Mutating a nanobody against bacterial dihydrofolate reductase

A helical methionine sat at the center of the site on bacterial dihydrofolate reductase, with the starting nanobody's CDR loops gathered around it. All structures here were predicted, and the binding outcomes were computed from them rather than measured.

Target sequence: MISIVAAMDPNCLIGRNHSMPWSCPADLAHFRQLTLHHHLLMGRRTYEHLPKPLDQRVLHIASRTPLQDSHIQSCTDADALLQEWKVKEETLYVCGGAMIYACALPYADELWITEIEQTYEEDTWFPAFDKGAFLVVSKEQKEGCIVIHYRKR

Starting nanobody: EVQLVESGGGLVQPGGSLTLSCAASGFTFSDTDMAWYRQAPGKKRELVAGINTDGYTLYADSVKGRFTISRDNAKNSVYLQMNSLRAEDTAVYYCAALFALRRPSPLHIYWGQGTLVTVSS

The two are predicted to dock like this:
């Protein structure tokens, strides 16, 4: 099962560039609770910019060359990994960056979207996924954000 | 203003080769993941190949071993080398800039105008 985990502000970003807080404690707690003891797929740049090490998870890091880090599994073919996990009952959580989300979207069984209430202005917009292909399972208001769970129809 | 300009499309026979080019402007190219998508008549736009800022590449199964994506940060350009072309590769090919901000980051895609590739005898 393929599950995408992403966060965005509610306004979709428009080309302004500011130094902003990058975290929401409620979203970070949600991310940990959701992904703990599971397998995660992310790009190398995303992994290197994590604000904290991700303990108690199996990290698959998309990298051209194998990484020398005993805490991770190198992934040289993310599409092959996604195909392998698509047919499993177990969940692979996809955590970015841009190219990894783009690769994972066609396989996604679920989306976990956190809408951060505080607007962060950047040169990027929220991904255009086909909302008609997904059902909203739940929306949960948290302090500073709303967590929306989508499931593939 | 993000601009992506594709070139190199055309008519080619089965088994032939083409190189697509995409010239990019209006953003920091070396910090941006890039991709090629395609859309055949009556079908959804699909990812063909991606390349990140570290040179990591991925390919759709239908093109793996036949297509090669590359980038040149000095020229702000991304390329798609297409070999062993088949009729099923006939599509409009789109250069795409893939933007993600932060943790776990949203994805947004900027598209070029597209370049038509026709594989026919």
């Amino acid at each position: 099962m393929i599950s995408i985990v992403a966060a965005m502000d509610p306004n979709c970003l428009i080309g302004r560039n500011h130094s902003m807080p990058w975290s929401c404690p409620a979203d970070l707690a949600h991310f940990r609770q959701l992904t703990l003891h599971h397998h995660l797929l992310m790009g190398r740049r995303t992994y290197e910019h994590l604000p904290k090490p991700l303990d108690q998870r199996v990290l698959h890091i998309a990298s051209r060359t194998p990484l020398q880090d005993s805490h991770i599994q190198s992934c040289t073919d993310a599409d092959a990994l996604l195909q392998e996990w698509k047919v499993k009952e177990e969940t692979l959580y996809v955590c970015g960056g841009a190219m990894i989300y783009a690769c994972a979207l066609p396989y996604a069984d679920e989306l976990w979207i956190t809408e951060i209430e505080q607007t962060y202005e950047e040169d990027t917009w929220f991904p255009a996924f086909d909302k008609g292909a997904f059902l909203v399972v739940s929306k949960e208001q948290k302090e500073g954000c709303i967590v929306i769970h989508y499931r593939k129809r | 203003e993000v601009q992506l300009v594709e070139s190199g499309g055309g008519l080619v026979q089965p088994g032939g080769s083409l190189t697509l080019s995409c010239a990019a402007s209006g953003f920091t190219f070396s910090d941006t993941d890039m991709a090629w998508y395609r859309q055949a008549p009556g079908k959804k736009r699909e990812l063909v190949a991606g390349i990140n800022t570290d040179g990591y590449t991925l390919y759709a199964d239908s093109v793996k071993g036949r297509f090669t994506i590359s980038r040149d940060n000095a020229k702000n350009s991304v390329y798609l080398q297409m070999n062993s072309l088949r009729a099923e590769d006939t599509a409009v090919y789109y250069c795409a800039a893939l933007f993600a901000l932060r943790r776990p980051s949203p994805l947004h895609i900027y598209w070029g105008q597209g370049t038509l590739v026709t594989v026919s005898s």

Numbering is sequential along each chain, not an antibody scheme, and every mutation was in the binder. At the start, binder D33, N52, Y56, L58 and L98 surrounded that methionine, target M99. Each variant was built on the best design so far, called the parent.

The first variant carried G50Y/A100F. G50 in CDR2 had grazed target M99, and A100 in CDR3 had rested on target A98. The predicted effect on binding was strongly negative, and the pair was dropped. No reliable pose emerged. Either ring may have crowded the target helix, but their effects could not be separated.

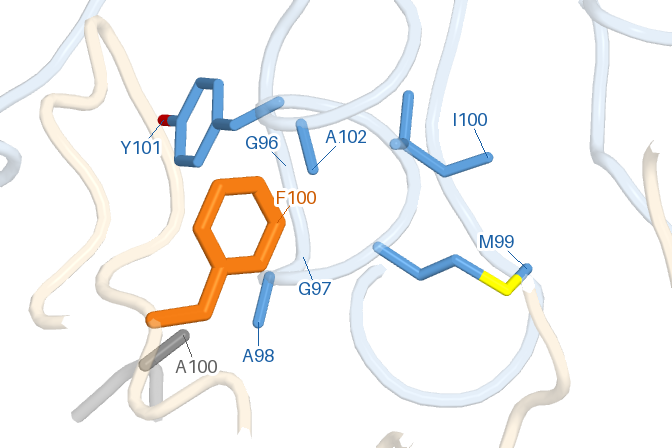
A100F laid onto the parent's pose near target G97, A98 and Y101, with the old side chain gray, the new one orange and target residues blue. Only one of the repeated predictions is pictured each time, with dashes for its possible hydrogen bonds; only those that persist from model to model count as bonds in the text.

P106F replaced a CDR3 proline that lay against target A7 and M8. With this mutation included, the binder was expected to outbind the parent, and it became the new parent. The pose shifted, and F106 settled among target I4, A6, Y101, L105, I113 and F129. Burying a ring in this largely hydrophobic pocket probably drove the gain.

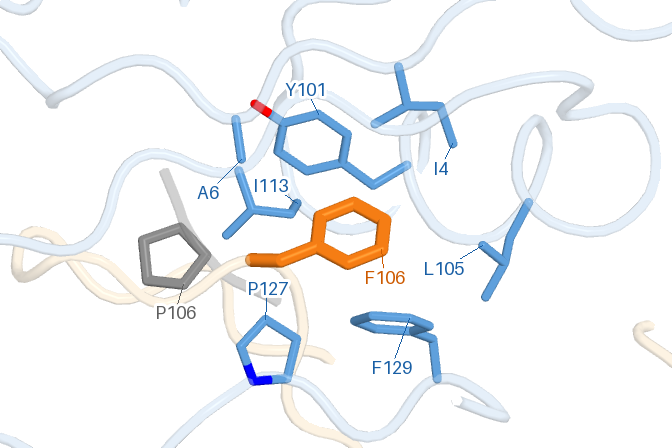
P106F among target I4, A6, Y101, L105, I113 and F129.

F106Y added a hydroxyl to the ring in that pocket. Predicted affinity fell sharply, and F106 stayed. The complex could not be modelled with confidence. The pocket likely offered the hydroxyl too little room, or no hydrogen-bond partner to repay its loss of water.

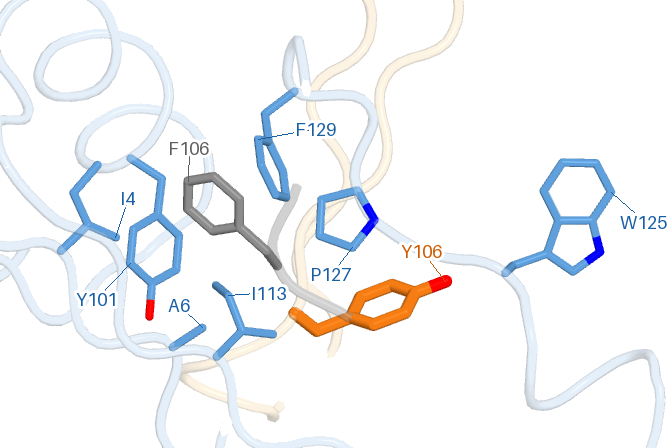
F106Y laid onto the parent's pose near target I4, A6, I113 and F129.

N52D/S105L changed a CDR2 asparagine touching target M99 and a CDR3 serine that by then had no consistent contact. The models suggested that the pair favored complex formation, and both were carried forward. D52 still touched target M99, and binder L105 found no steady partner. Binder R103 gained packing against target I116, while binder D33 lost target A98. The benefit may have been indirect, and neither mutation could be credited alone.

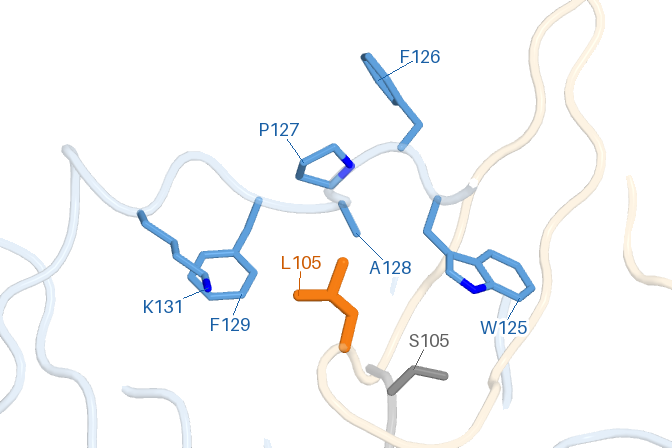
S105L with target W125, F126, P127 and F129.

F99Y/P104I altered CDR3 residues at the edge of contact: F99 had brushed target A98, and P104 target I113, E115 and Y120. Once the pair was introduced, the modelled interaction weakened, so the parent stood. In a shifted pose, binder Y99 met target L13 and I14, and I104 met target F31. Other contacts formed too, but binder R103 lost target I116. The new packing apparently did not make up for the rearrangement.

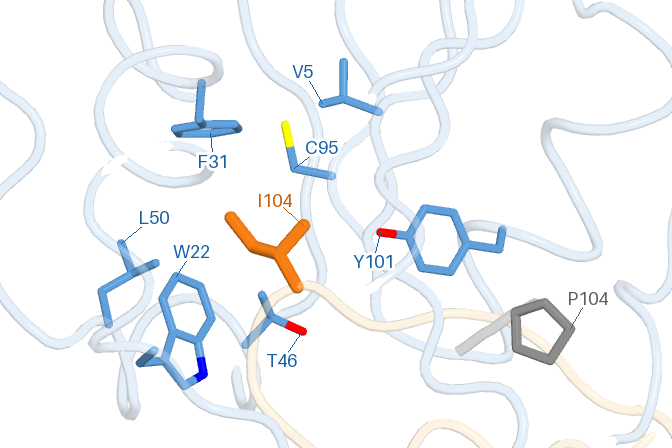
P104I near target W22, F31 and L50, with the parent laid onto the new pose.

P104T put a small polar side chain in place of the same lightly engaged proline. Its computed effect on binding was negative, and it was set aside. T104 reached target A7, but the pose moved, removing the hydrogen bond from binder D61 to target Q83 and the packing of binder R103 against target I116. Proline's rigidity may have helped position this parent's loop.

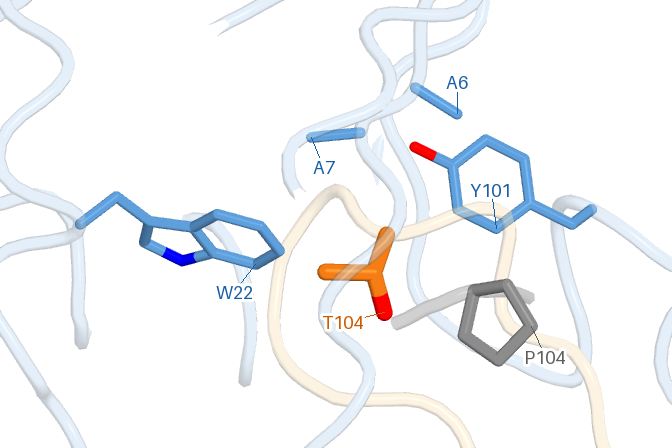
P104T near target A6, A7, W22 and Y101, with the parent laid onto the new pose.

A100I enlarged a side chain lying against target A98 and Y101. The variant was predicted to track the parent closely and was not adopted. Binder I100 kept both contacts and added target D9. Binder D33 and P104 gained target A98 and P127, respectively, while R103 lost target I116. There seemed to be room for a branched side chain, with gains and losses roughly cancelling.

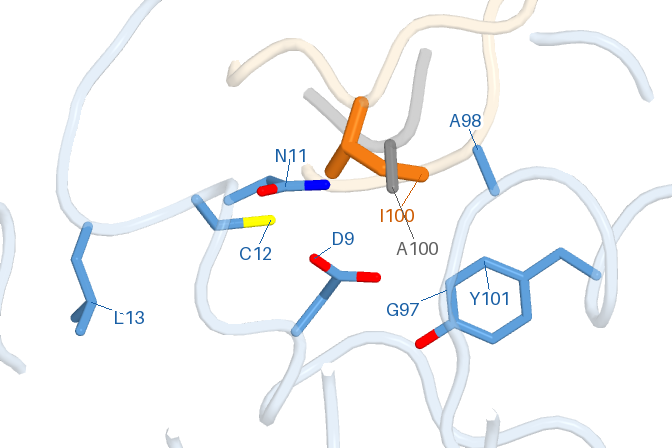
A100I with target D9, A98 and Y101.

F99M exchanged the ring skimming target A98 for a flexible thioether chain. Predicted affinity stayed about where it was, and so did the parent. The methionine was just as loosely engaged, suggesting that the interface depended little on that ring. A new salt bridge from framework K44 to target D130 brought no evident benefit.

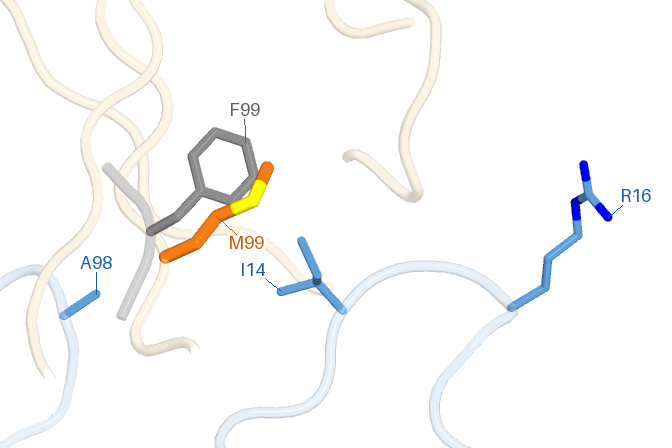
F99M with target I14, R16 and A98.

P104N/L105Y replaced the proline near target I113, E115 and Y120, and the neighboring leucine, which lacked a steady contact. In the models, the pair left complex formation essentially unaffected, and it was not kept. The binder repositioned, with N104 making a backbone hydrogen bond to target Y101 and Y105 lying against target A7. These may have offset the lost contact between binder R103 and target I116.

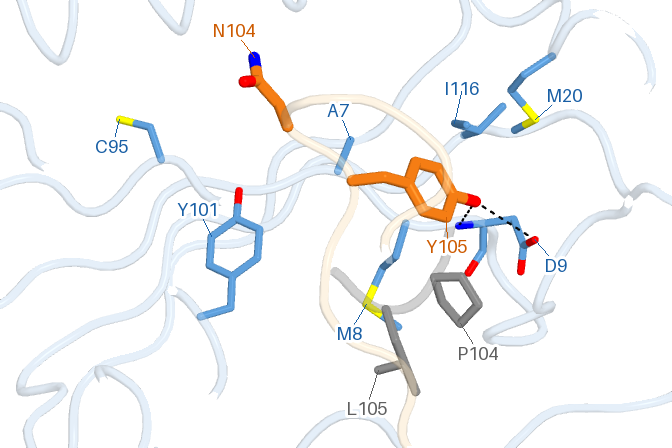
P104N/L105Y near target A7, M8 and Y101, with the parent laid onto the new pose.

Y56W/F106Y changed aromatics in separate loops. Y56 in CDR2 had contacted target A62, S63, T76 and M99 and hydrogen-bonded to the backbone of target T76 and A78, while F106 occupied the hydrophobic pocket. Once both were introduced, the predicted interaction weakened greatly, and they were discarded. There was no dependable pose. Tryptophan lacks tyrosine's hydroxyl, but F106Y alone had already caused a large loss, so the cost of Y56W remained unknown.

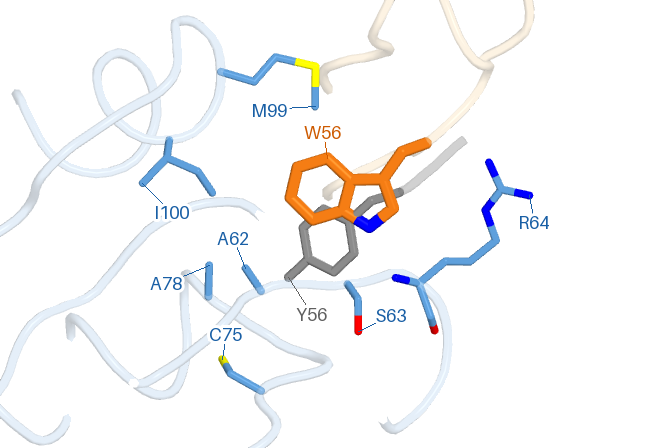
Y56W with target A62, S63, A78 and M99.

F106I substituted a branched aliphatic chain for the ring held between target I4, Y101, F129 and their neighbors. The predicted effect on binding was strongly negative, and the parent was retained. The pose changed, with I106 leaving those partners for target W125 and binder R103 meeting target W22. Hydrophobicity alone seemed insufficient, since the shorter, beta-branched chain probably fitted the pocket poorly.

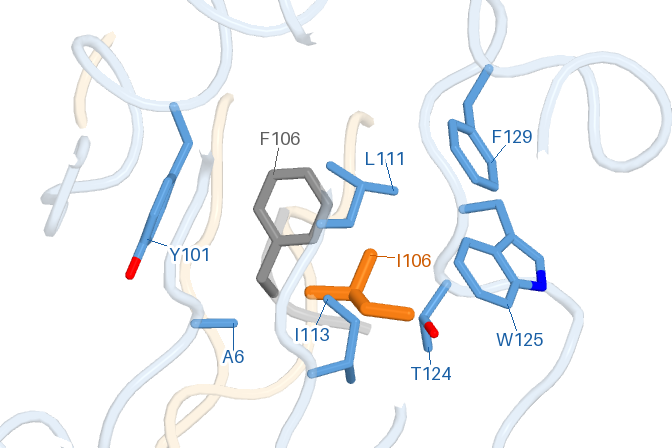
F106I with target Y101, I113, W125 and F129.

L101F/F106L/L107F redistributed the rings in CDR3. Binder L101 had touched target W125, F106 had filled the pocket, and L107 had covered target A98, Y101, A102 and A128. With these mutations, the binder was expected to underperform the parent, and none was kept. In an altered pose, F101 met target C12, and L106 lay outside the pocket on target M8 and W125. F107 kept the helix contacts and added packing and a backbone hydrogen bond with target F126. Vacating the pocket was a plausible cost, though the mutations were confounded.

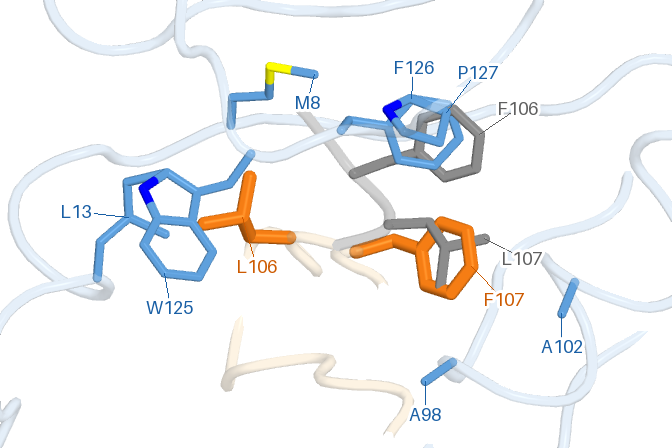
F106L/L107F near target M8, A98, W125 and F126, with the parent laid onto the new pose.

R103Q shortened and neutralized a CDR3 arginine that lay along target I116 and Y120 and hydrogen-bonded to the backbone of target Q118. Computed affinity fell, so R103 stayed. The pose shifted, taking Q103 to target P51 and binder P104 to target F31. Arginine's reach and hydrogen bonding may have tethered the loop in a way glutamine could not.

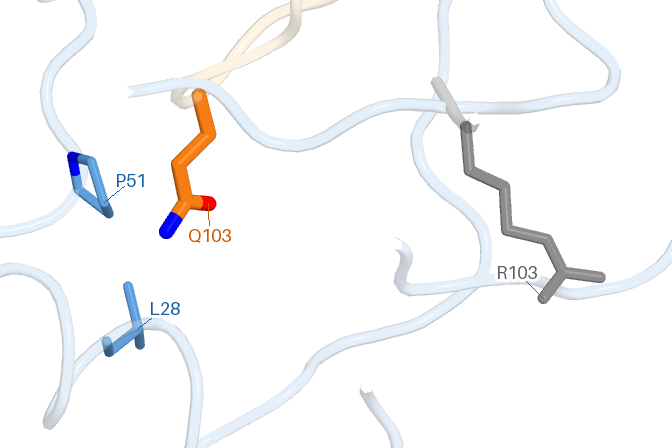
R103Q near target L28 and P51, with the parent laid onto the new pose.

F106L changed only the phenylalanine in the pocket. It was predicted to disfavor complex formation, though less severely than F106I, and was dropped. L106 still reached target I4, Y101 and L105 but lost target A6, I113 and F129, and binder R103 slipped off target I116. Leucine appeared to fill only part of the space the ring had occupied.

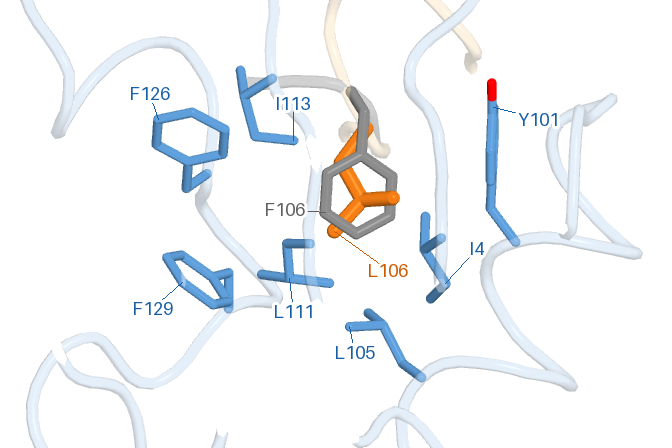
F106L with target I4, Y101, L105, I113 and F129.

G55W placed a bulky indole at a CDR2 glycine in glancing contact with target R64. Once it was introduced, the modelled interaction persisted almost unaltered, and G55 was retained. W55 hardly engaged that arginine either, so the ring probably faced mostly solvent. Elsewhere, binder F106 gained target A128 and binder R103 lost target I116.

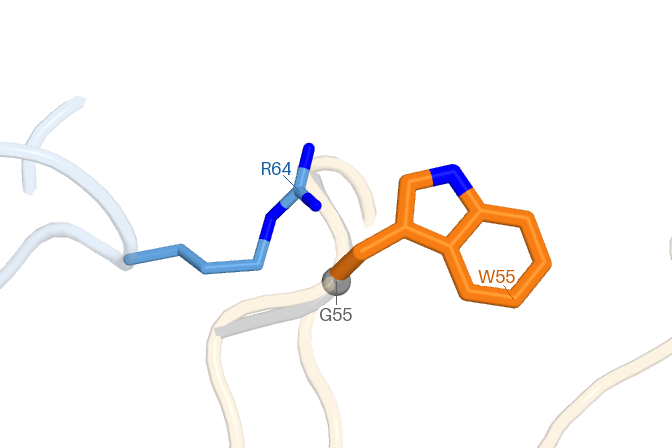
G55W beside target R64.

P104N, this time alone, replaced the proline bordering target I113, E115 and Y120. Its predicted effect on binding was negative, and the parent stood. In a shifted pose, N104 only skimmed target A7, M8, D9 and Y101. Binder R103 lost target I116, and L107 lost target Y101. Comparison with the neutral P104N/L105Y variant suggested that the tyrosine there had compensated.

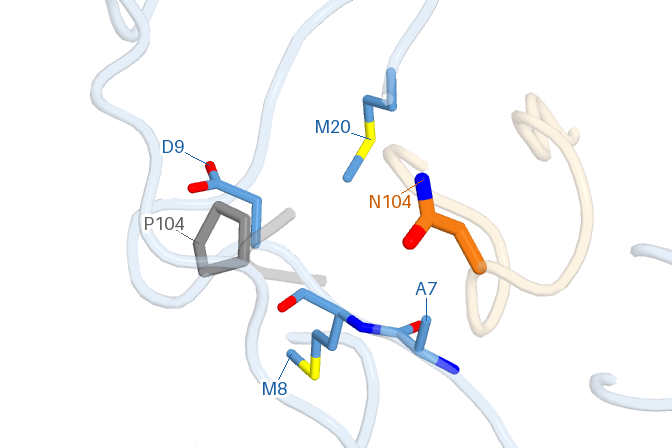
P104N near target A7, M8, D9 and M20, with the parent laid onto the new pose.

T57L/A100I/P104T combined changes in CDR2 and CDR3. T57 had no lasting target contact, A100 lay against target A98 and Y101, and P104 grazed target I113, E115 and Y120. With all of them included, the binder was predicted to outbind the parent, and it took the parent's place. L57 made no steady contact, I100 kept alanine's partners, and T104 lightly touched target A6, I113 and T114. Binder R103 gained a backbone-to-backbone hydrogen bond with target I116, which may have secured the loop. Alone, A100I had been neutral and P104T unfavorable, so the gain pointed to T57L or to the combination. The contacts did not reveal which.

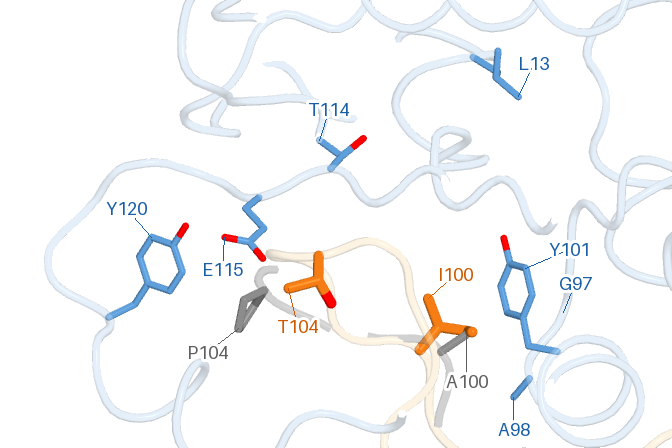
A100I/P104T with target A98, Y101, T114, E115 and Y120.

This variant was the best overall. It carried N52D/T57L/A100I/P104T/S105L/P106F, had a confidently modelled interface, and was predicted to bind far better than the starting nanobody.

Final nanobody: EVQLVESGGGLVQPGGSLTLSCAASGFTFSDTDMAWYRQAPGKKRELVAGIDTDGYLLYADSVKGRFTISRDNAKNSVYLQMNSLRAEDTAVYYCAALFILRRTLFLHIYWGQGTLVTVSS

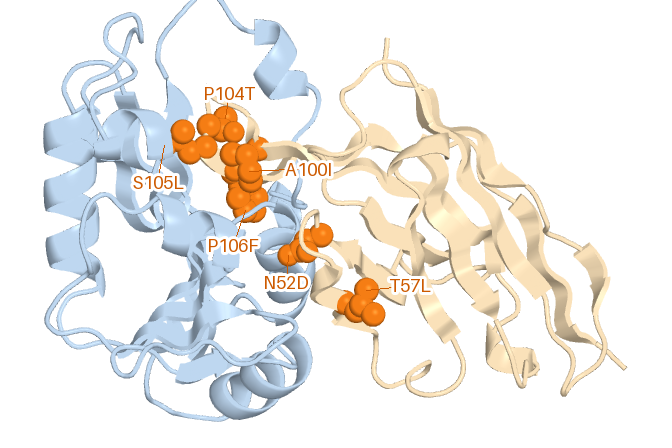
The final complex, with the target pale blue, the binder pale orange and side chains that differ from the start as orange spheres.

The predictions most clearly favored phenylalanine at binder position 106, filling the pocket of target I4, A6, Y101, L105, I113 and F129. They also preferred arginine to glutamine at binder 103, beside target I116 and Y120. In the final model, aliphatic binder residues L98, I100 and L107 covered the target helix around A98, and binder L105 had come to lie along target A6 through D9 and T114.

The rest of the interface was not tested by single mutations. Binder D33, D52 and Y56 enclosed target M99, with D33 and Y56 also hydrogen-bonding to the target backbone. Binder L47 and L58 covered target C103, and binder K64 formed a salt bridge with target D77.

The predictions argued against a hydroxyl or an aliphatic replacement at binder 106, and against paired aromatics at 50 and 100. Extra bulk at 55 and methionine at 99 offered nothing. Replacing binder P104 usually moved the pose and was favored only as threonine alongside T57L and A100I, so changes there were best judged in combination, with F106 still in its pocket and R103 against target I116.